Substitutions in a minibinder against a thioredoxin domain-containing protein

A phenylalanine set in a loop, with an arginine on one side and an isoleucine and a second arginine on the other, is the most distinctive residue of this site on the target, a thioredoxin domain-containing protein. Helical stretches make up the rest of the site. The binder is a helical miniprotein of 94 residues.

Target sequence: MKKTTDLSEVQMAIQNMETVVVAISMPNCSVCHAVLPQLADLLIHYSFPAYHLDAYETPEVSGAFQVFTSPVILVFHHGKEIARHARFIRFEQLKKNFDQLTDADESRSYESLFSE

Starting binder sequence: GLSLEELREYIEILAKTDDPEEIRRAYRILWRNRDFSFEQLEEAMERVAREYPDDPRVQIRLQYTYDFLEALKGAETEEEARRAARRFIRAINQ

In silico complex, binder last:
Amino acid sequence: MKKTTDLSEVQMAIQNMETVVVAISMPNCSVCHAVLPQLADLLIHYSFPAYHLDAYETPEVSGAFQVFTSPVILVFHHGKEIARHARFIRFEQLKKNFDQLTDADESRSYESLFSE
Amino acid sequence: GLSLEELREYIEILAKTDDPEEIRRAYRILWRNRDFSFEQLEEAMERVAREYPDDPRVQIRLQYTYDFLEALKGAETEEEARRAARRFIRAINQ
Repeated sequence: MKKTTDLSEVQMAIQNMETVVVAISMPNCSVCHAVLPQLADLLIHYSFPAYHLDAYETPEVSGAFQVFTSPVILVFHHGKEIARHARFIRFEQLKKNFDQLTDADESRSYESLFSE
Repeated sequence: GLSLEELREYIEILAKTDDPEEIRRAYRILWRNRDFSFEQLEEAMERVAREYPDDPRVQIRLQYTYDFLEALKGAETEEEARRAARRFIRAINQ
């Protein structure tokens, strides 16, 4: 997971990559200390580009993603936000989101190999 | 099943106590009464969070408590539930 203050880099990744994960923190977010390490550990099992932005260090993040609490974990697929987990993170559901995206990509690849 | 206030009370215990006996009692009750919805869980969690807004230990433990209760709701066996309890205990002692 890449810590950055470069919102443009993140937005370009969202537009250009199949799946992008964005974690947003704010100052004095004690829950982020429990969440961000767990997110990083979960992401080891997937090949998704992942970015961490802090809304104080990069103030435009709140407006760009409509984020007004912390932590927030956003999942983008083909440039579209398909999941949003906020405040207290349901990691079981987040894992299901990641597995479904991995399964969809595998199905697409299989179909490409065997389609006419 | 647990009322919202009962759920909040057990969440508060898990977020605050250093007494292993209190944790074990809370675990037994929560396991037997794991039919609460995620909506109830999140409301109870927010009530505790609002009561201790400037306590980073409570705030951190609330996420570990949420992880634990999510695992209890999804557990198919008591062994899975006990593993979730051990993970919780490890998390709060780090």

All structures and binding effects here are model predictions, and experiments might show otherwise. The site comprises the target's loop from Arg87 to Arg90, its helical residues Ser30, Val31, His33, Ala34, Val35 and Gln38, and another helical stretch from Phe91 to Gln93. The starting binder cannot be placed on the target with confidence. Each step applies one or more substitutions to the parent, the best design so far, and is judged against it.

(1) Asp67Asn, in the binder's fourth helix, is predicted to improve binding. A defined complex now emerges, in which Asn67 forms hydrogen bonds to target Gln38 and to the backbone of target Ile89. Asparagine is about the size of aspartate but is neutral and can donate hydrogen bonds, which probably suits these uncharged partners better. The substitution is carried forward.

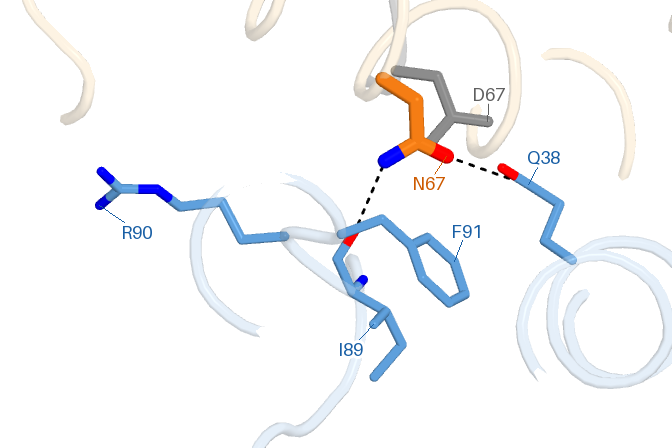
Asp67Asn, with the old side chain in gray, the new one in orange, and target Gln38, Ile89, Arg90 and Phe91 in blue. Only one of the repeated predictions is pictured each time, with dashes for its possible hydrogen bonds; the text follows the consensus of the predictions, so the two can differ.

(2) Thr65Ala, in the same helix, is predicted to strengthen binding greatly. Neither residue keeps up a contact with the target, but binder Gln59 now meets target Ser30 and binder Leu62 meets target Phe88. Alanine favors a helix more than the β-branched threonine does, so it may help this helix settle against the site. This design becomes the parent.

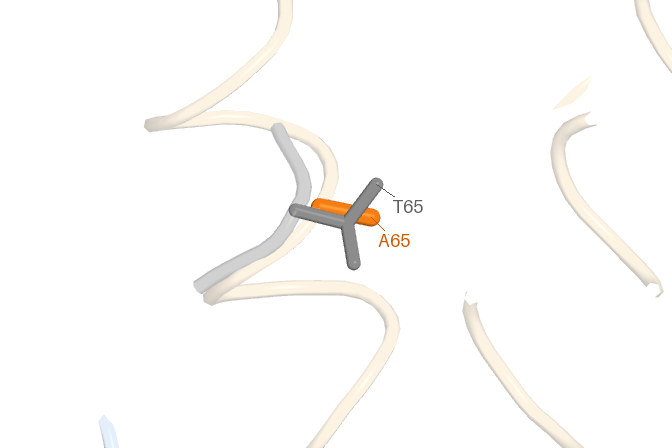
Thr65Ala, with no target residue near enough to be drawn.

(3) Phe38Lys/Tyr64Phe is predicted to impair binding severely. In the parent, Phe38 of the third helix rests against target Arg90 and Tyr64 of the fourth against target Ala34, whereas the variant has no reliable bound arrangement. A lysine beside the arginine could be repelled, and the tyrosine hydroxyl could also matter, but the two effects cannot be separated. Neither substitution is kept.

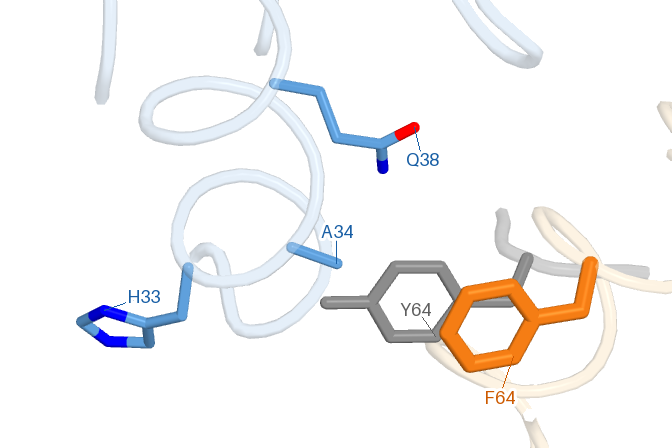
Tyr64Phe beside target His33, Ala34 and Gln38.

(4) With Phe38Met, binding is predicted to weaken sharply. Methionine still reaches target Arg90, but binder Gln59 loses target Ser30, binder Ile60 loses target His33, and binder Glu70 no longer lies close to the like charge of target Glu92. A flat aromatic ring may brace the arginine, and with it the whole interface, better than a flexible chain can. Phe38 stays.

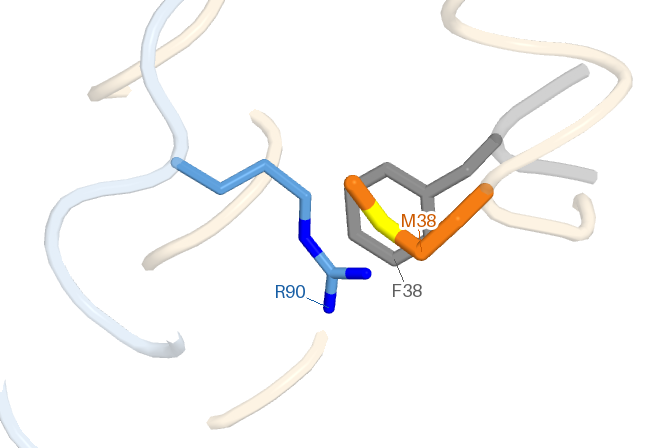
Phe38Met next to target Arg90.

(5) Phe68Leu, in the fourth helix, is predicted to improve binding. Neither side chain engages the target consistently, so the contacts do not explain the gain. The smaller leucine possibly fits better within the binder's own fold. It is carried forward.

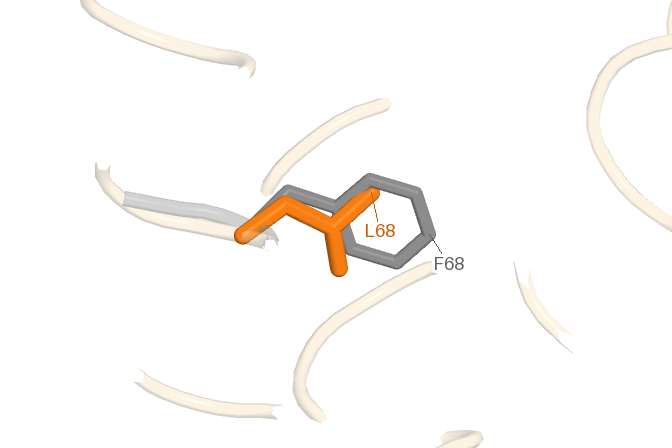
Phe68Leu, with no target residue in drawing range.

(6) Gln59Val, toward the start of the fourth helix, is predicted to weaken binding. Valine touches target Ser30 as glutamine does, while farther along the helix binder Tyr64 loses its contact with target Gln38. The short, branched side chain may alter how the helix sits in this particular parent, which is retained.

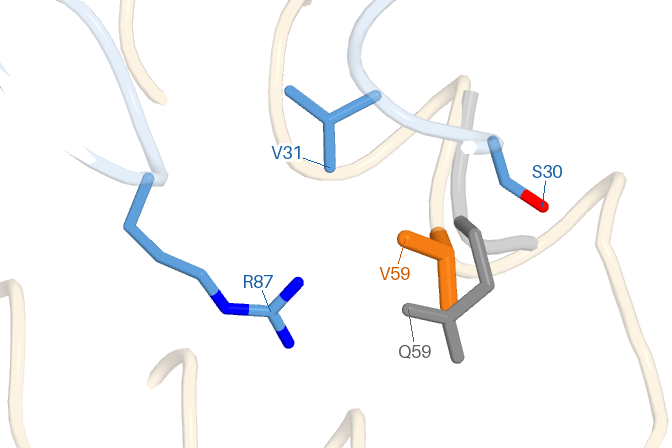
Gln59Val with target Ser30, Val31 and Arg87.

(7) Ile29Val, in the second helix, is predicted to leave binding essentially unchanged. This position has no lasting contact with the target in either form, and the binder appears to tolerate a slightly smaller side chain here. The parent stands.

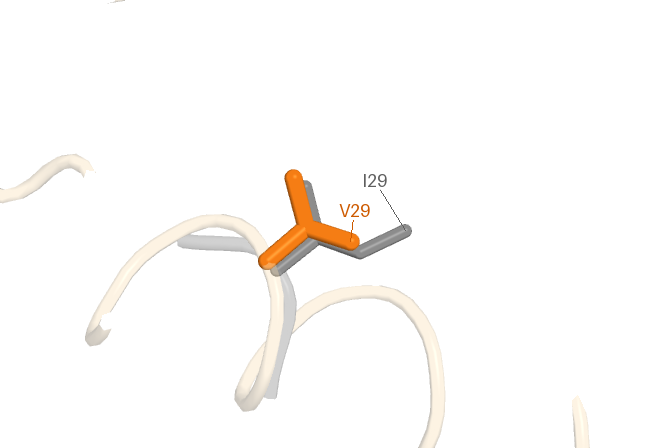
Ile29Val, too far from the target for any of its residues to appear.

(8) Ile60Val, in the fourth helix, is predicted to impair binding. Isoleucine spans target Ser30 and His33, whereas valine reaches only Ser30. Both are hydrophobic and β-branched, so the likely difference is the extra carbon that extends isoleucine to the histidine. Ile60 is retained.

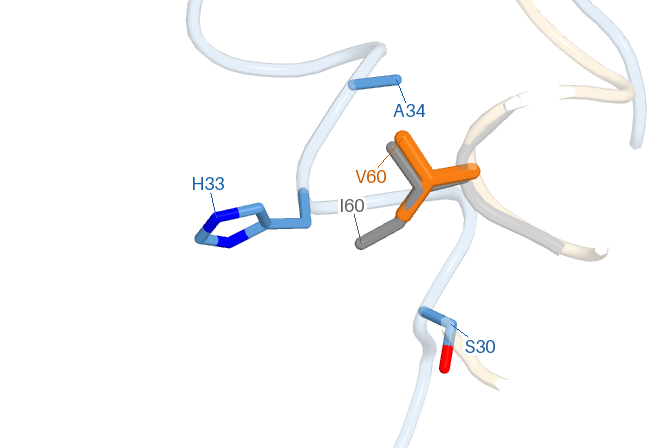
Ile60Val alongside target Ser30, His33 and Ala34.

(9) Taken together, Ile29Val/Gln59Val is predicted to weaken binding. Binder residue 29 remains away from the interface, and Val59 touches target Val31 as well as the Ser30 that glutamine contacts. The added contact brings no net benefit, and the outcome resembles that of Gln59Val alone, which suggests that position 59 is responsible. The pair is dropped.

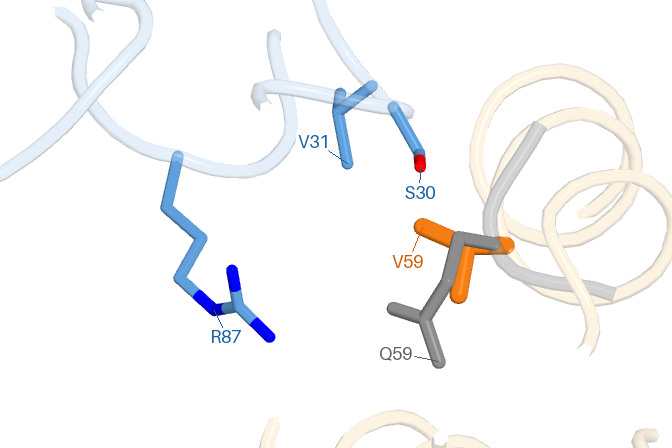
Gln59Val, from the paired substitution, near target Ser30, Val31 and Arg87.

(10) Arg8Ala/Pro53Ala is predicted to strengthen binding. Binder position 8 lies in the first helix and position 53 in a loop, and neither holds a contact with the target before or after. Any effect is presumably indirect, perhaps through freeing the loop ahead of the fourth helix from proline's restricted backbone, but neither substitution can be credited alone. Both pass into the new parent.

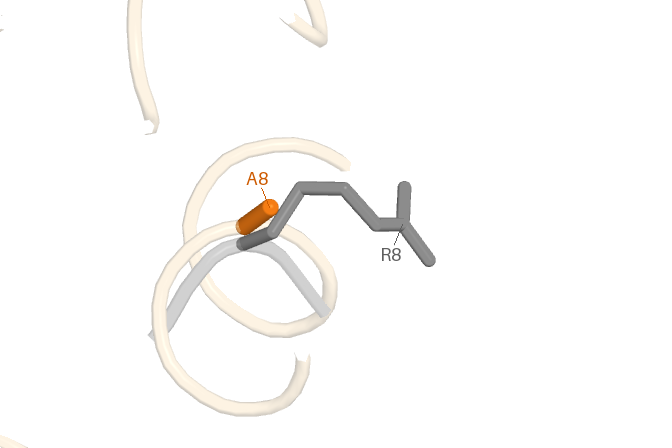
Arg8Ala, with no target residue close enough to show.

(11) Met45Gln, in the third helix, is predicted to impair binding. Both side chains lie against target Phe88, so the contact survives but changes in character. Methionine offers the ring a nonpolar, polarizable thioether, and a polar amide of similar length is probably a poorer partner. Met45 remains.

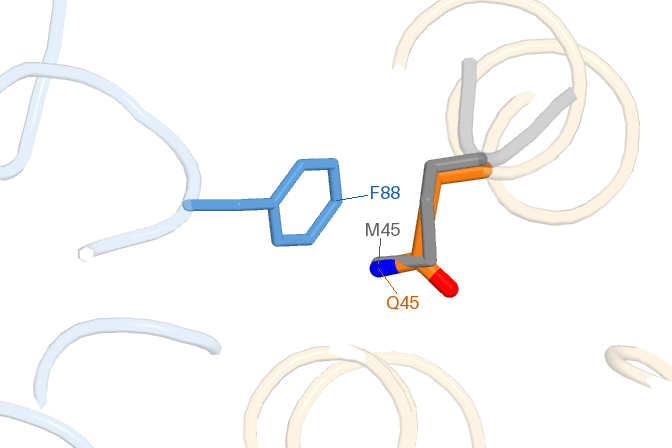
Met45Gln beside target Phe88.

(12) For Glu76Asp, in a binder loop, no appreciable change in binding is predicted. The substitution shortens the side chain and preserves its charge, at a position where neither residue engages the target steadily. It is not adopted.

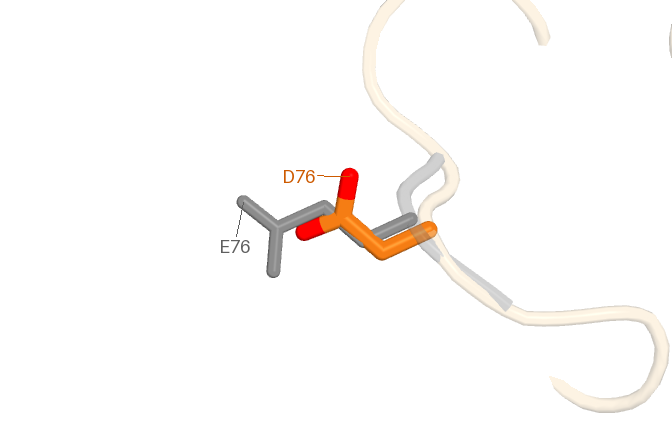
Glu76Asp, with no target residue nearby to draw.

(13) Arg24Glu, in the second helix, is predicted to leave binding much as it is. Neither residue makes a persistent target contact, which probably explains why even a reversal of charge is tolerated. The parent is unchanged.

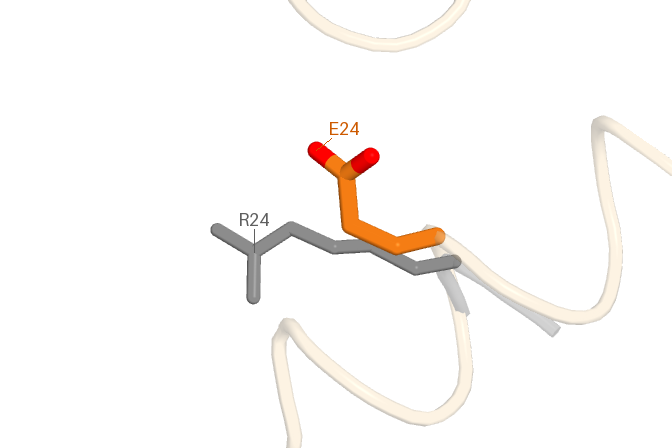
Arg24Glu, with the target too distant to be drawn.

(14) Glu46Gln/Ala71His is predicted to weaken binding greatly. In the parent, Glu46 of the third helix forms a salt bridge with target Arg87, and Ala71 of the fourth just grazes target Glu92. The variant can no longer be placed reliably. Glutamine lacks the charge for that salt bridge, and histidine may crowd a space that accommodates alanine, so either or both could be responsible. Both are discarded.

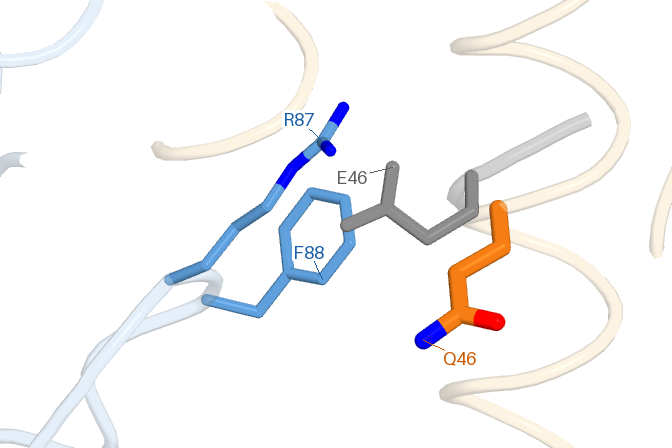
Glu46Gln with target Arg87 and Phe88.

(15) Ile29Val/Gln59Val, now applied to the parent carrying Ala8 and Ala53, is again predicted to impair binding. Binder residue 29 still has no regular partner on the target, and Val59 touches only target Ser30, as glutamine does. The contacts give no clear reason for the loss, and the pair is set aside.

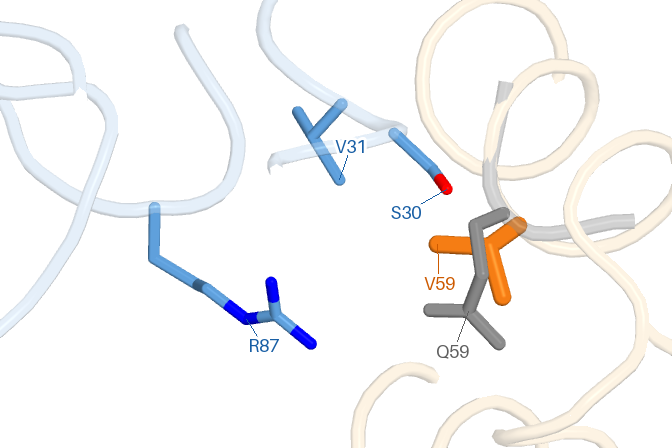
Gln59Val shown with target Ser30, Val31 and Arg87.

(16) Leu62Ile, in the fourth helix, is predicted to impair binding severely. Isoleucine maintains leucine's contact with target Phe88, and binder Glu46 also comes to touch that residue, so no lost contact accounts for the result. Moving the branch closer to the backbone may spoil the fit around the ring or strain the helix. Leu62 is kept.

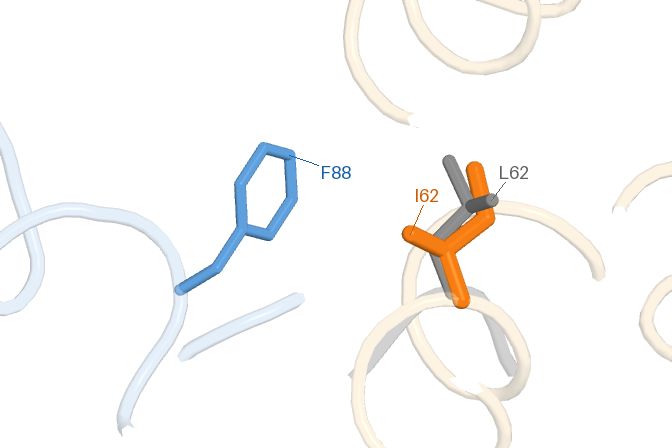
Leu62Ile next to target Phe88.

(17) Glu39Asp/Glu42Asp/Gln59Val is predicted to improve binding. The two acidic positions in the third helix have no sustained target contact in either form, and binder residue 59 continues to touch target Ser30, leaving the gain unexplained by contacts. Since the earlier variants containing Val59 fare worse than their parents, the shorter acids may offset the valine or change its setting, although neither is tested alone. All three substitutions are carried forward.

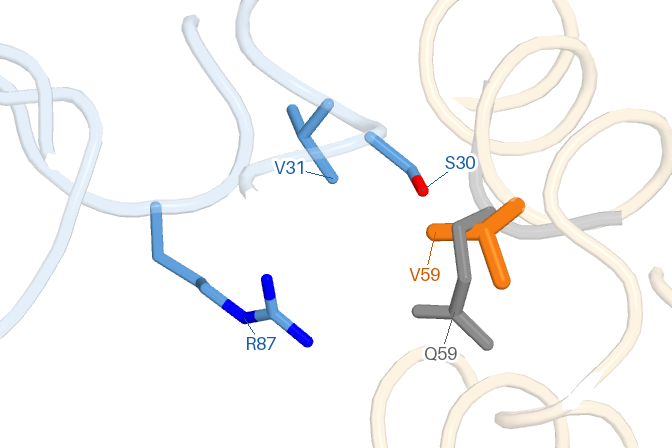
Gln59Val, from the triple substitution, with target Ser30, Val31 and Arg87.

(18) With Met45Ala, binding is predicted to weaken. Alanine still touches target Phe88, but binder Glu46 no longer lies snugly against target Arg87, and binder Gln63 gains a contact with target Val31. The interface may be shifting to fill the vacated space. Together with Met45Gln, this suggests that the position needs both bulk and nonpolar character. The parent keeps its methionine.

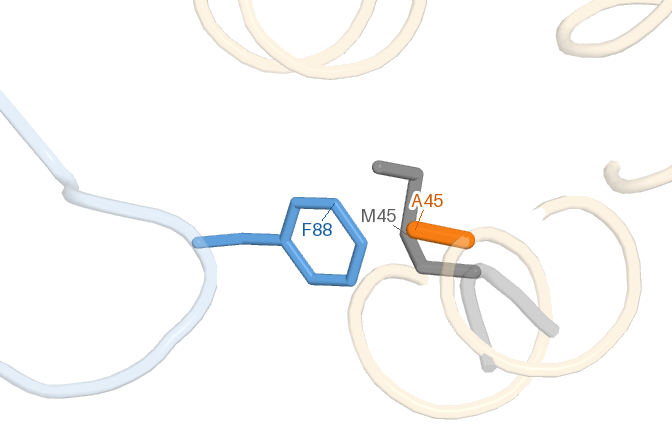
Met45Ala alongside target Phe88.

(19) Leu62Ile/Tyr64Ala/Glu70Asp, all in the fourth helix, is predicted to weaken binding drastically. In the parent, Leu62 meets target Phe88, and Tyr64 covers target Ala34 and Gln38. Binder Glu70 lies along target Arg90 and Glu92 and forms hydrogen bonds to the backbone of target Phe91, Glu92 and Gln93. The variant has no dependable bound arrangement. Leu62Ile is already very costly alone, while alanine removes an aromatic surface and aspartate may fall short of the backbone, but their shares are unknown. None is kept.

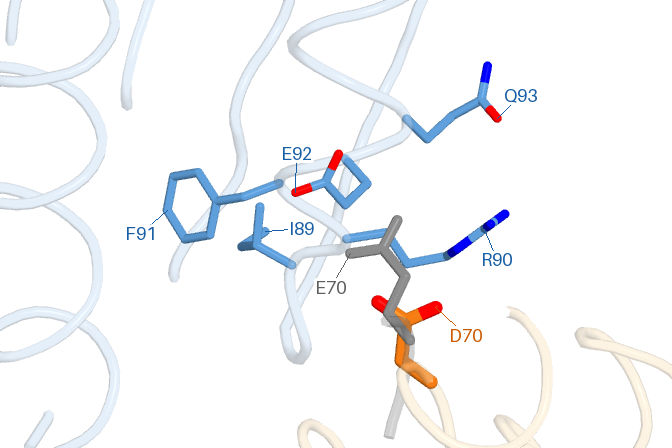
Glu70Asp with target Ile89, Arg90, Phe91, Glu92 and Gln93.

The best design overall is the one from step 17, which carries Arg8Ala/Glu39Asp/Glu42Asp/Pro53Ala/Gln59Val/Thr65Ala/Asp67Asn/Phe68Leu. It is predicted to bind far better than the starting design, and its interface is modelled with confidence.

Final binder sequence: GLSLEELAEYIEILAKTDDPEEIRRAYRILWRNRDFSFDQLDEAMERVAREYADDPRVVIRLQYAYNLLEALKGAETEEEARRAARRFIRAINQ

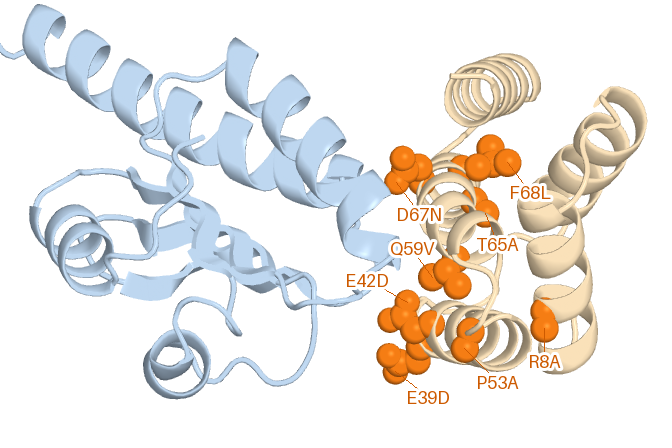
The final complex, with the target in pale blue, the binder in pale orange, and side chains that differ from the start as orange spheres.

Against this target, the predictions favor a binder that surrounds target Phe88 with well-fitted hydrophobic side chains, here Met45, Leu62 and Tyr66, the last of which also lies against target Ile89 and Arg90. Methionine is preferred to glutamine or alanine at binder position 45, and leucine is strongly preferred to isoleucine at 62. The loop's arginines take different partners: target Arg90 meets the ring of binder Phe38, for which methionine is a poor replacement, and target Arg87 forms a salt bridge with binder Glu46.

Along the binder's fourth helix, the predictions favor an isoleucine at 60, long enough to reach target His33, and a neutral amide rather than an acid at 67. In the final model Asn67 retains its hydrogen bond to target Gln38, while binder Gln63 supplies the bond to the backbone of target Ile89 and touches target Ala34 and Val35. Binder Tyr64 covers target Ala34 and Gln38. Binder Glu70 bonds to the target backbone from Phe91 to Gln93 despite the nearby negative charge of target Glu92, which pairs with the binder's own Arg87 in the fifth helix. Binder positions 46, 64 and 70 are varied only in combinations, and 63, 66 and 87 not at all, so their individual preferences are less certain.

Away from direct contact, the predictions favor alanine at binder position 65 and leucine at 68, and are indifferent to the substitutions tried at 24, 29 and 76. At the interface, Val59 is favored only in company with Asp39 and Asp42. Above all, the predictions argue against shortening, rebranching or adding polarity to the side chains that meet target Phe88, trimming the one that reaches target His33, or giving up the aromatic ring beside target Arg90.